Q: The target is a heme-binding protein from Verrucomicrobiota, with this sequence: MMKIIFSTFLCLTLISFGEIKLEEIPRLNTTTALKILSACHQESMDQKVEVAIVIAGIDGRILASSKSEKMDPGLYDFAKFKAETSRFKGVPTEDLPARNGRNLEIMDIGSLKVIRGVKGGVPLYYQGHVVGAIGVSGAKPEIDKAIAVKGIEGLKELRAHK

The starting minibinder has this sequence: HLTPQEEREELSRRFRRRMMRGYRRLLREGAPGEADFRRRMQDIARDAFRALRDHLDEALQFLYIFLFDFKISLSNEEIDAVVASVEAE

A: The structures and changes in binding described here are all computed predictions, not measurements.

Q: What happens when binder lysine 71 is mutated to isoleucine?

A: This is predicted to be very harmful, so the starting design remains the template, the best design so far on which each variant is built. Binder Lys71 sits in a loop and only grazes target Asp77, yet the variant cannot be placed reliably on the target. So faint a contact hardly explains the loss. The positive charge may matter near Asp77, or the loop may tolerate a branched, hydrophobic residue poorly.

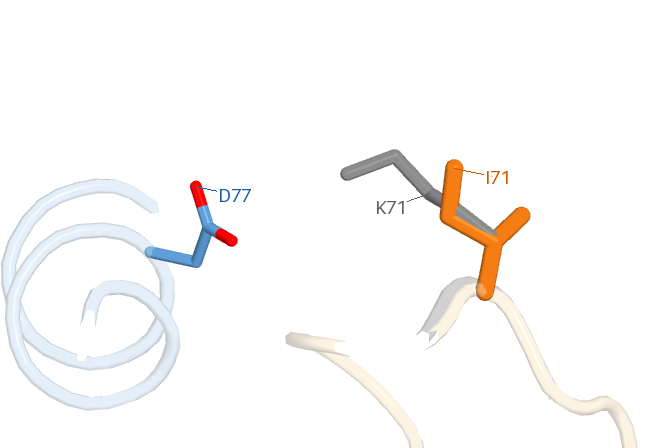
Lysine 71 (gray) to isoleucine (orange), overlaid on the template's pose, with target Asp77 in blue. Here and below, any dashes link polar atoms that lie close in one sampled model; only those that persist from model to model count as bonds in the text.

Q: How about phenylalanine 68 to leucine, in the binder's third helix?

A: The mutation is predicted to be harmless, but it brings no gain and is not kept. Binder Phe68 lies against target Asp77, Phe78, Phe81, Ile106 and Lys113, while the smaller leucine reaches only Phe78 and Phe81. Elsewhere, binder Tyr64 gains contact with target Phe78, and binder Asp69 trades its contact with target Pro73 for a hydrogen bond to the Gly74 backbone. Binder Arg8 and Leu60 give up some contact. Leucine may preserve the essential hydrophobic packing.

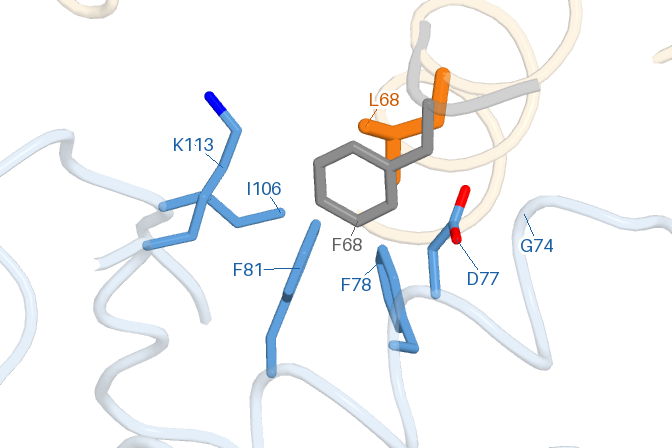
Phenylalanine 68 to leucine, with target Gly74, Asp77, Phe78, Phe81, Ile106 and Lys113.

Q: And isoleucine 65 to histidine, on the same helix?

A: It is predicted to be harmful, and the template stands. Binder Ile65 rests on target Gly74, Leu75 and Phe78, a nonpolar patch on a helix. With histidine, no dependable bound arrangement emerges. A polar ring is probably a poor substitute for a hydrocarbon side chain on this surface.

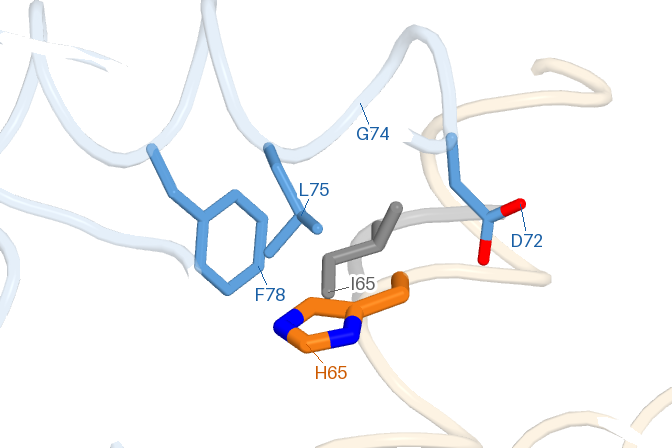
Isoleucine 65 to histidine, with target Asp72, Gly74, Leu75 and Phe78.

Q: What does lysine 71 to valine do in the binder's loop?

A: Valine is predicted to be harmful, though less so than isoleucine, and Lys71 stays. Where the template has a light touch on target Asp77, the variant's whole placement is uncertain. Both replacements remove a charge and branch close to the backbone, so they cannot tell us whether charge or loop shape matters more.

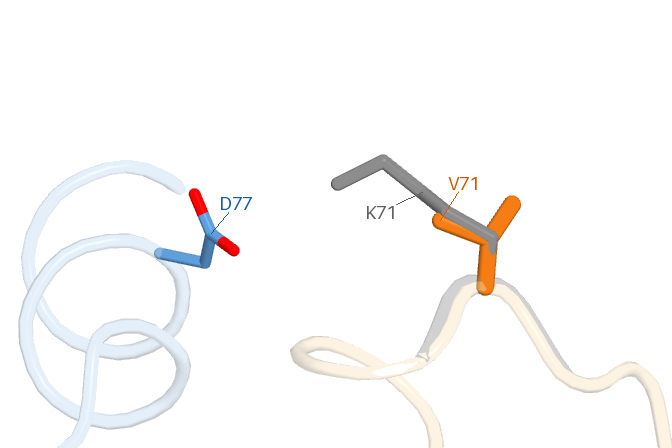
Lysine 71 to valine, overlaid on the template's pose, with target Asp77.

Q: What about binder aspartate 69 to glutamate?

A: This one is predicted to be helpful, and Glu69 joins the template. Both residues lie against target Pro73 from the third helix, so the contacts offer no clear explanation. Glutamate keeps the charge and adds a methylene group, which may let it settle more comfortably against the proline ring.

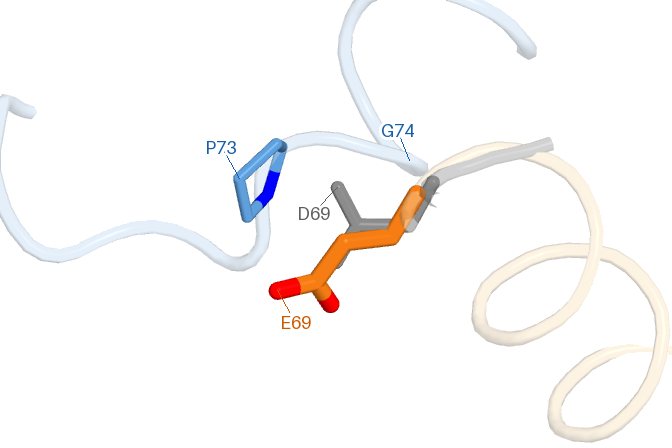
Aspartate 69 to glutamate, with target Pro73 and Gly74.

Q: Suppose the binder's fourth helix takes both aspartate 80 to tyrosine and glutamate 87 to asparagine?

A: Together they are predicted to be very harmful, and neither is kept. In the template, binder Asp80 brushes target Asn100 and Arg102, and binder Glu87 forms a salt bridge with that arginine. The variant has no trustworthy position on the target. Removing both negative charges near Arg102 could be responsible, as could the bulk of tyrosine, but the effects cannot be separated here.

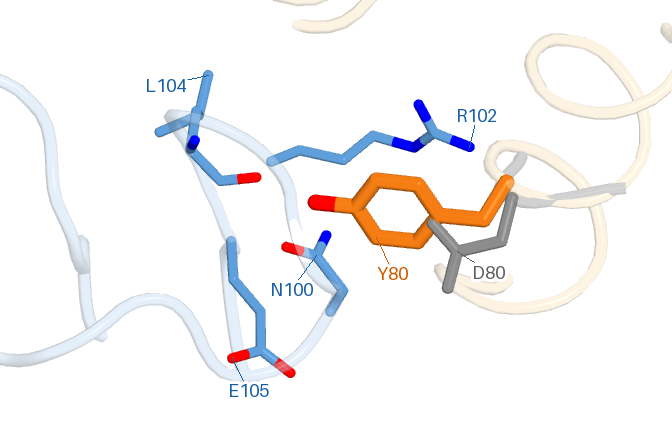
Aspartate 80 to tyrosine, overlaid on the template's pose, with target Asn100, Arg102, Leu104 and Glu105.

Q: How does the binder fare with arginine 16 to histidine plus valine 83 to alanine?

A: The pair is predicted to be harmful, leaving the template as it is. In the binder's first helix, arginine and histidine at position 16 both make only marginal contact with target Asp72. In the fourth, Val83 presses against target Arg102, which alanine scarcely reaches. That lost packing is the visible change, but histidine is mostly neutral and could also weaken the attraction to Asp72.

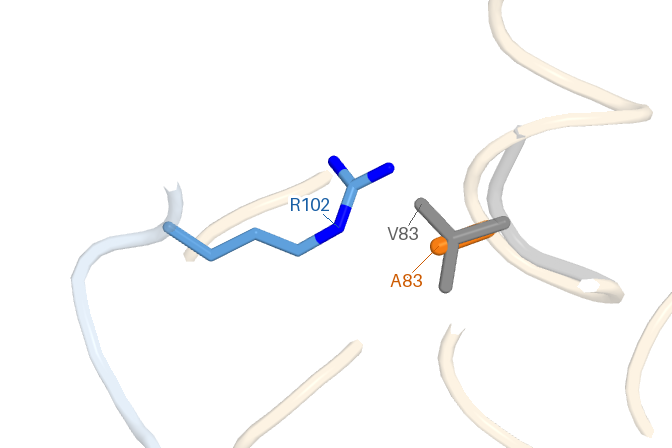
Valine 83 to alanine, with target Arg102.

Q: What comes of arginine 8 to tryptophan, in the binder's first helix?

A: Tryptophan is predicted to be helpful and is carried forward. Binder Arg8 lies against target Ala139 and Lys140 and hydrogen bonds to the Ala139 backbone. Trp8 gives up that bond but covers target Gly138, Ala139 and Lys140. Target Lys140 also loses its contact with binder Pro4 and its salt bridge with binder Glu58. A broad ring over this loop seems to outweigh those losses, and removing a positive charge beside the lysine may contribute.

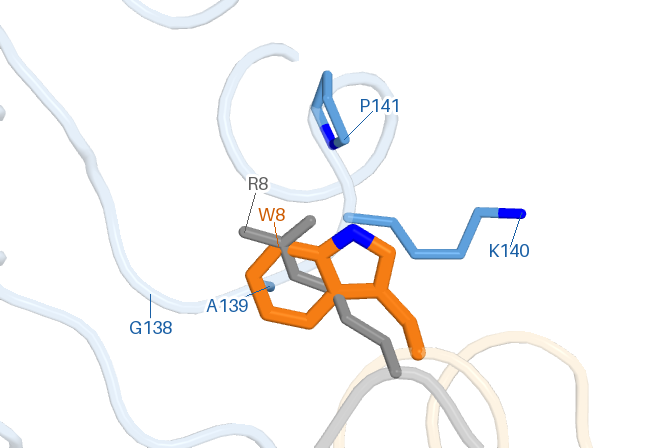
Arginine 8 to tryptophan, with target Gly138, Ala139, Lys140 and Pro141.

Q: And aspartate 57 to glutamate, in the binder's third helix?

A: It is predicted to be harmless, with no real change, so the template keeps Asp57. The aspartate touches target Asn103 and makes a backbone hydrogen bond with it. Glutamate retains the packing without the bond, which suggests that this bond is dispensable.

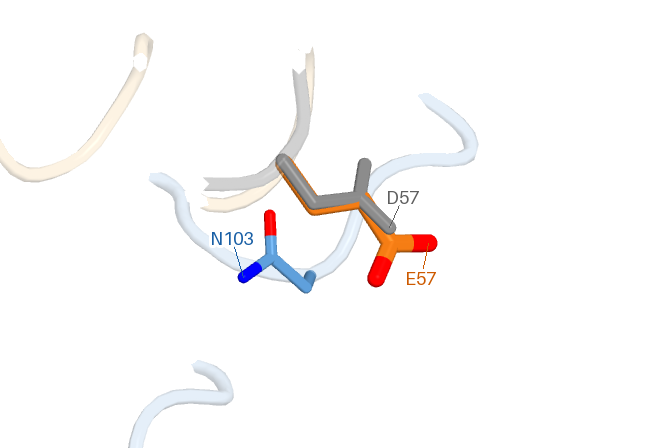
Aspartate 57 to glutamate, with target Asn103.

Q: What is the effect of binder leucine 60 to glutamine?

A: The effect is predicted to be harmful, and Leu60 stays. From the third helix, the leucine nestles against target Arg102 and Leu104. Glutamine replaces that packing with a hydrogen bond to the Leu104 backbone, while binder Asp80 gains packing and a hydrogen bond with target Asn100. The new polar contacts apparently fail to repay the lost hydrophobic contact, perhaps because polar groups must give up bonds to water to make them.

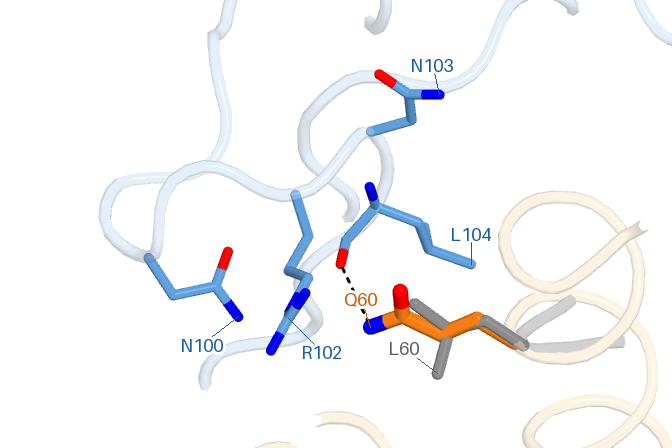
Leucine 60 to glutamine, with target Asn100, Arg102, Asn103 and Leu104.

Q: How about glutamine 5 to methionine, in the binder's first helix?

A: Methionine is predicted to be harmless but no better, and it is not adopted. Binder Gln5 contacts target Val49, Ala139 and Ile143 and hydrogen bonds to the Lys140 backbone. Methionine lies against Val49, Ala139 and Lys140 without that bond. A similarly long, less polar side chain may make up the difference through packing.

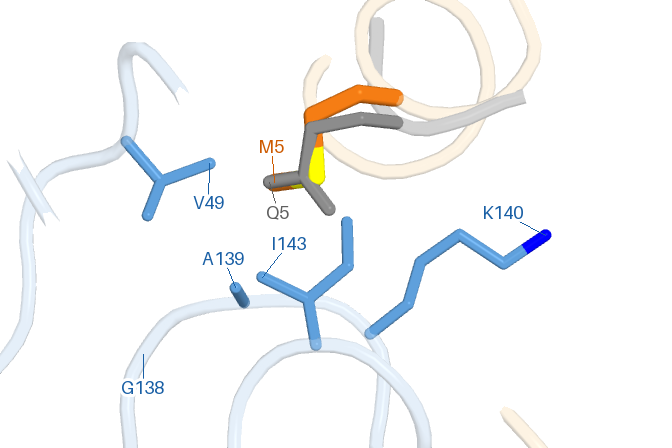
Glutamine 5 to methionine, with target Val49, Gly138, Ala139, Lys140 and Ile143.

Q: What about binder glutamate 87 to leucine?

A: This too is predicted to be harmless, and the template is unchanged. The salt bridge from binder Glu87 to target Arg102 gives way to a glancing contact, so the bridge appears optional. That hints that the earlier double mutation in this helix suffers from Tyr80 or from losing both acids, although leucine cannot show what asparagine alone would do.

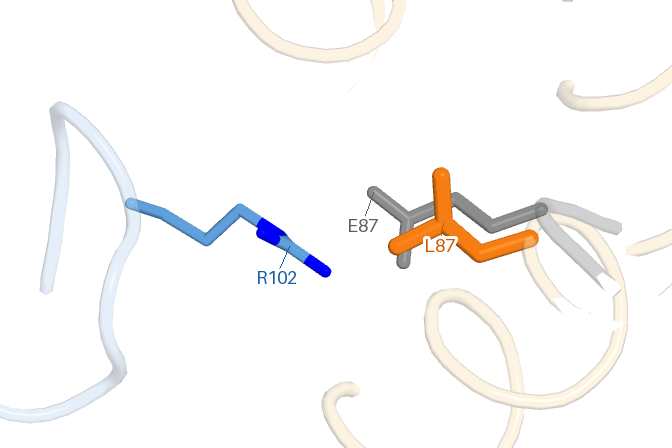
Glutamate 87 to leucine, with target Arg102.

Q: What does phenylalanine 68 to leucine do on the present template?

A: Here it is predicted to be helpful, and Leu68 enters the template. Of the phenylalanine's target partners, leucine keeps Phe78, Phe81 and this time Lys113, letting go of Asp77 and Ile106. Binder Tyr64 gains contact with target Glu105, while binder Leu60 loses target Leu104. The same mutation makes no difference in the starting design, so its value seems to depend on binder Glu69, Trp8 or both, perhaps through a small shift in how the helix sits.

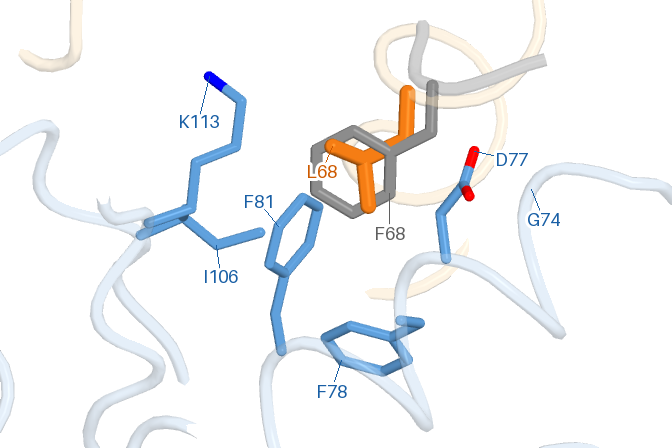
Phenylalanine 68 to leucine, with target Gly74, Asp77, Phe78, Phe81, Ile106 and Lys113.

Q: And binder glutamate 9 to aspartate together with glutamine 61 to glutamate?

A: The combination is predicted to be helpful, and both mutations are kept. In the binder's first helix, Glu9 has no steady partner, whereas Asp9 just reaches target Gly138. In the third, Glu61 keeps the glutamine's packing against target Phe78 and Leu104 but brings a negative charge close to target Asp144, which is normally unfavorable. Farther away, binder Asn76 gains packing and a hydrogen bond with target Glu105, and binder Asp80 settles against target Asn100. Those gains may contribute, but neither mutation can be credited alone.

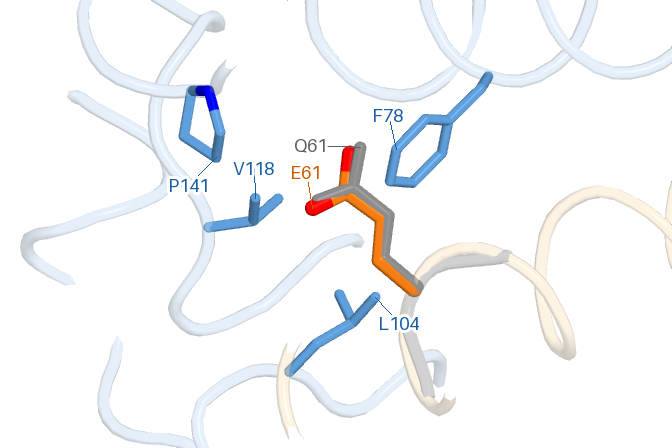
Glutamine 61 to glutamate, with target Phe78, Leu104, Val118 and Pro141.

Q: What happens with binder glutamine 5 to glutamate plus aspartate 57 to leucine?

A: That variant is predicted to be very harmful and is set aside. Binder Glu5 holds on to target Ile143 but loses Val49, Ala139 and the hydrogen bond to the Lys140 backbone. Binder Leu57 still touches target Asn103 without the backbone hydrogen bond, and binder Glu69 loses contact with target Gly74. Earlier variants shed each of those bonds without harm, so likelier causes are the new charge and reduced packing at position 5, or the missing acid at 57.

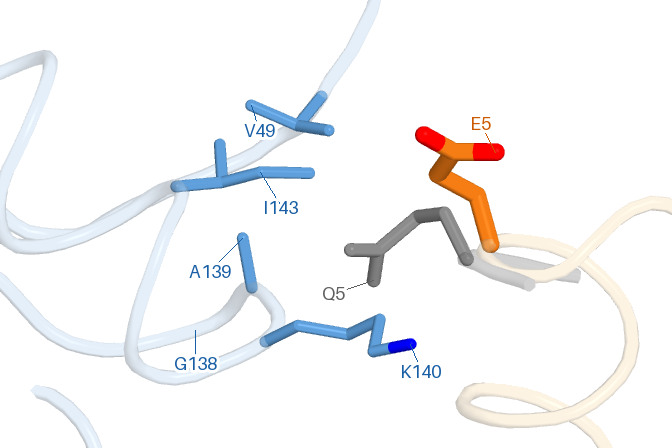
Glutamine 5 to glutamate, with target Val49, Gly138, Ala139, Lys140 and Ile143.

Q: Which design is best overall?

A: It is the template carrying Trp8, Asp9, Glu61, Leu68 and Glu69, which is predicted to bind far better than the start and has a confidently modelled interface. Its sequence is: HLTPQEEWDELSRRFRRRMMRGYRRLLREGAPGEADFRRRMQDIARDAFRALRDHLDEALEFLYIFLLEFKISLSNEEIDAVVASVEAE

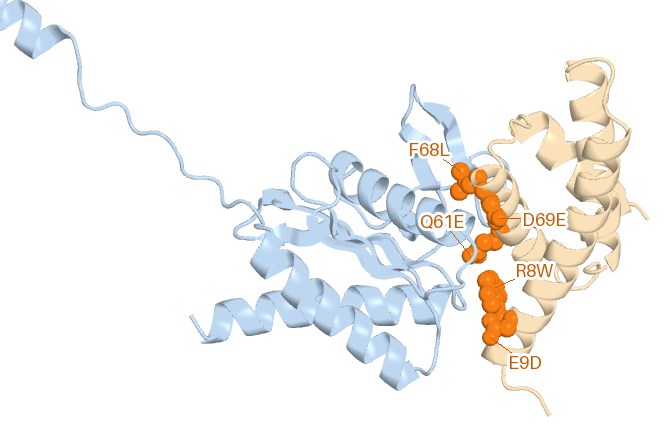
The final complex, with the target in pale blue, the binder in pale orange and side chains that differ from the start as orange spheres.

Q: What does this target want from a binder?

A: The predictions favor a largely hydrophobic face on the binder's third helix. Binder Ile65 and Leu68 cover the target helix around Leu75, Phe78 and Phe81, while binder Leu60 and Tyr64 meet the target stretch from Arg102 to Ile106. Leucine at 68 matches or beats phenylalanine, depending on the surrounding sequence, and glutamate is preferred to aspartate at 69.

Around the target loop from Gly138 to Lys140, they favor tryptophan at binder position 8 and a long, uncharged side chain at 5. Binder Asp9 and Glu61 are supported only as a pair. On the fourth helix, binder Asn76, Asp80 and Val83 meet target Glu105, Asn100 and Arg102 respectively, while the salt bridge from binder Glu87 looks replaceable.

They disfavor polar replacements at binder positions 60 and 65, and branched hydrophobic residues in place of Lys71. They also count against Tyr80 with Asn87, His16 with Ala83, and Glu5 with Leu57 in the binder, without settling which member of each pair is to blame.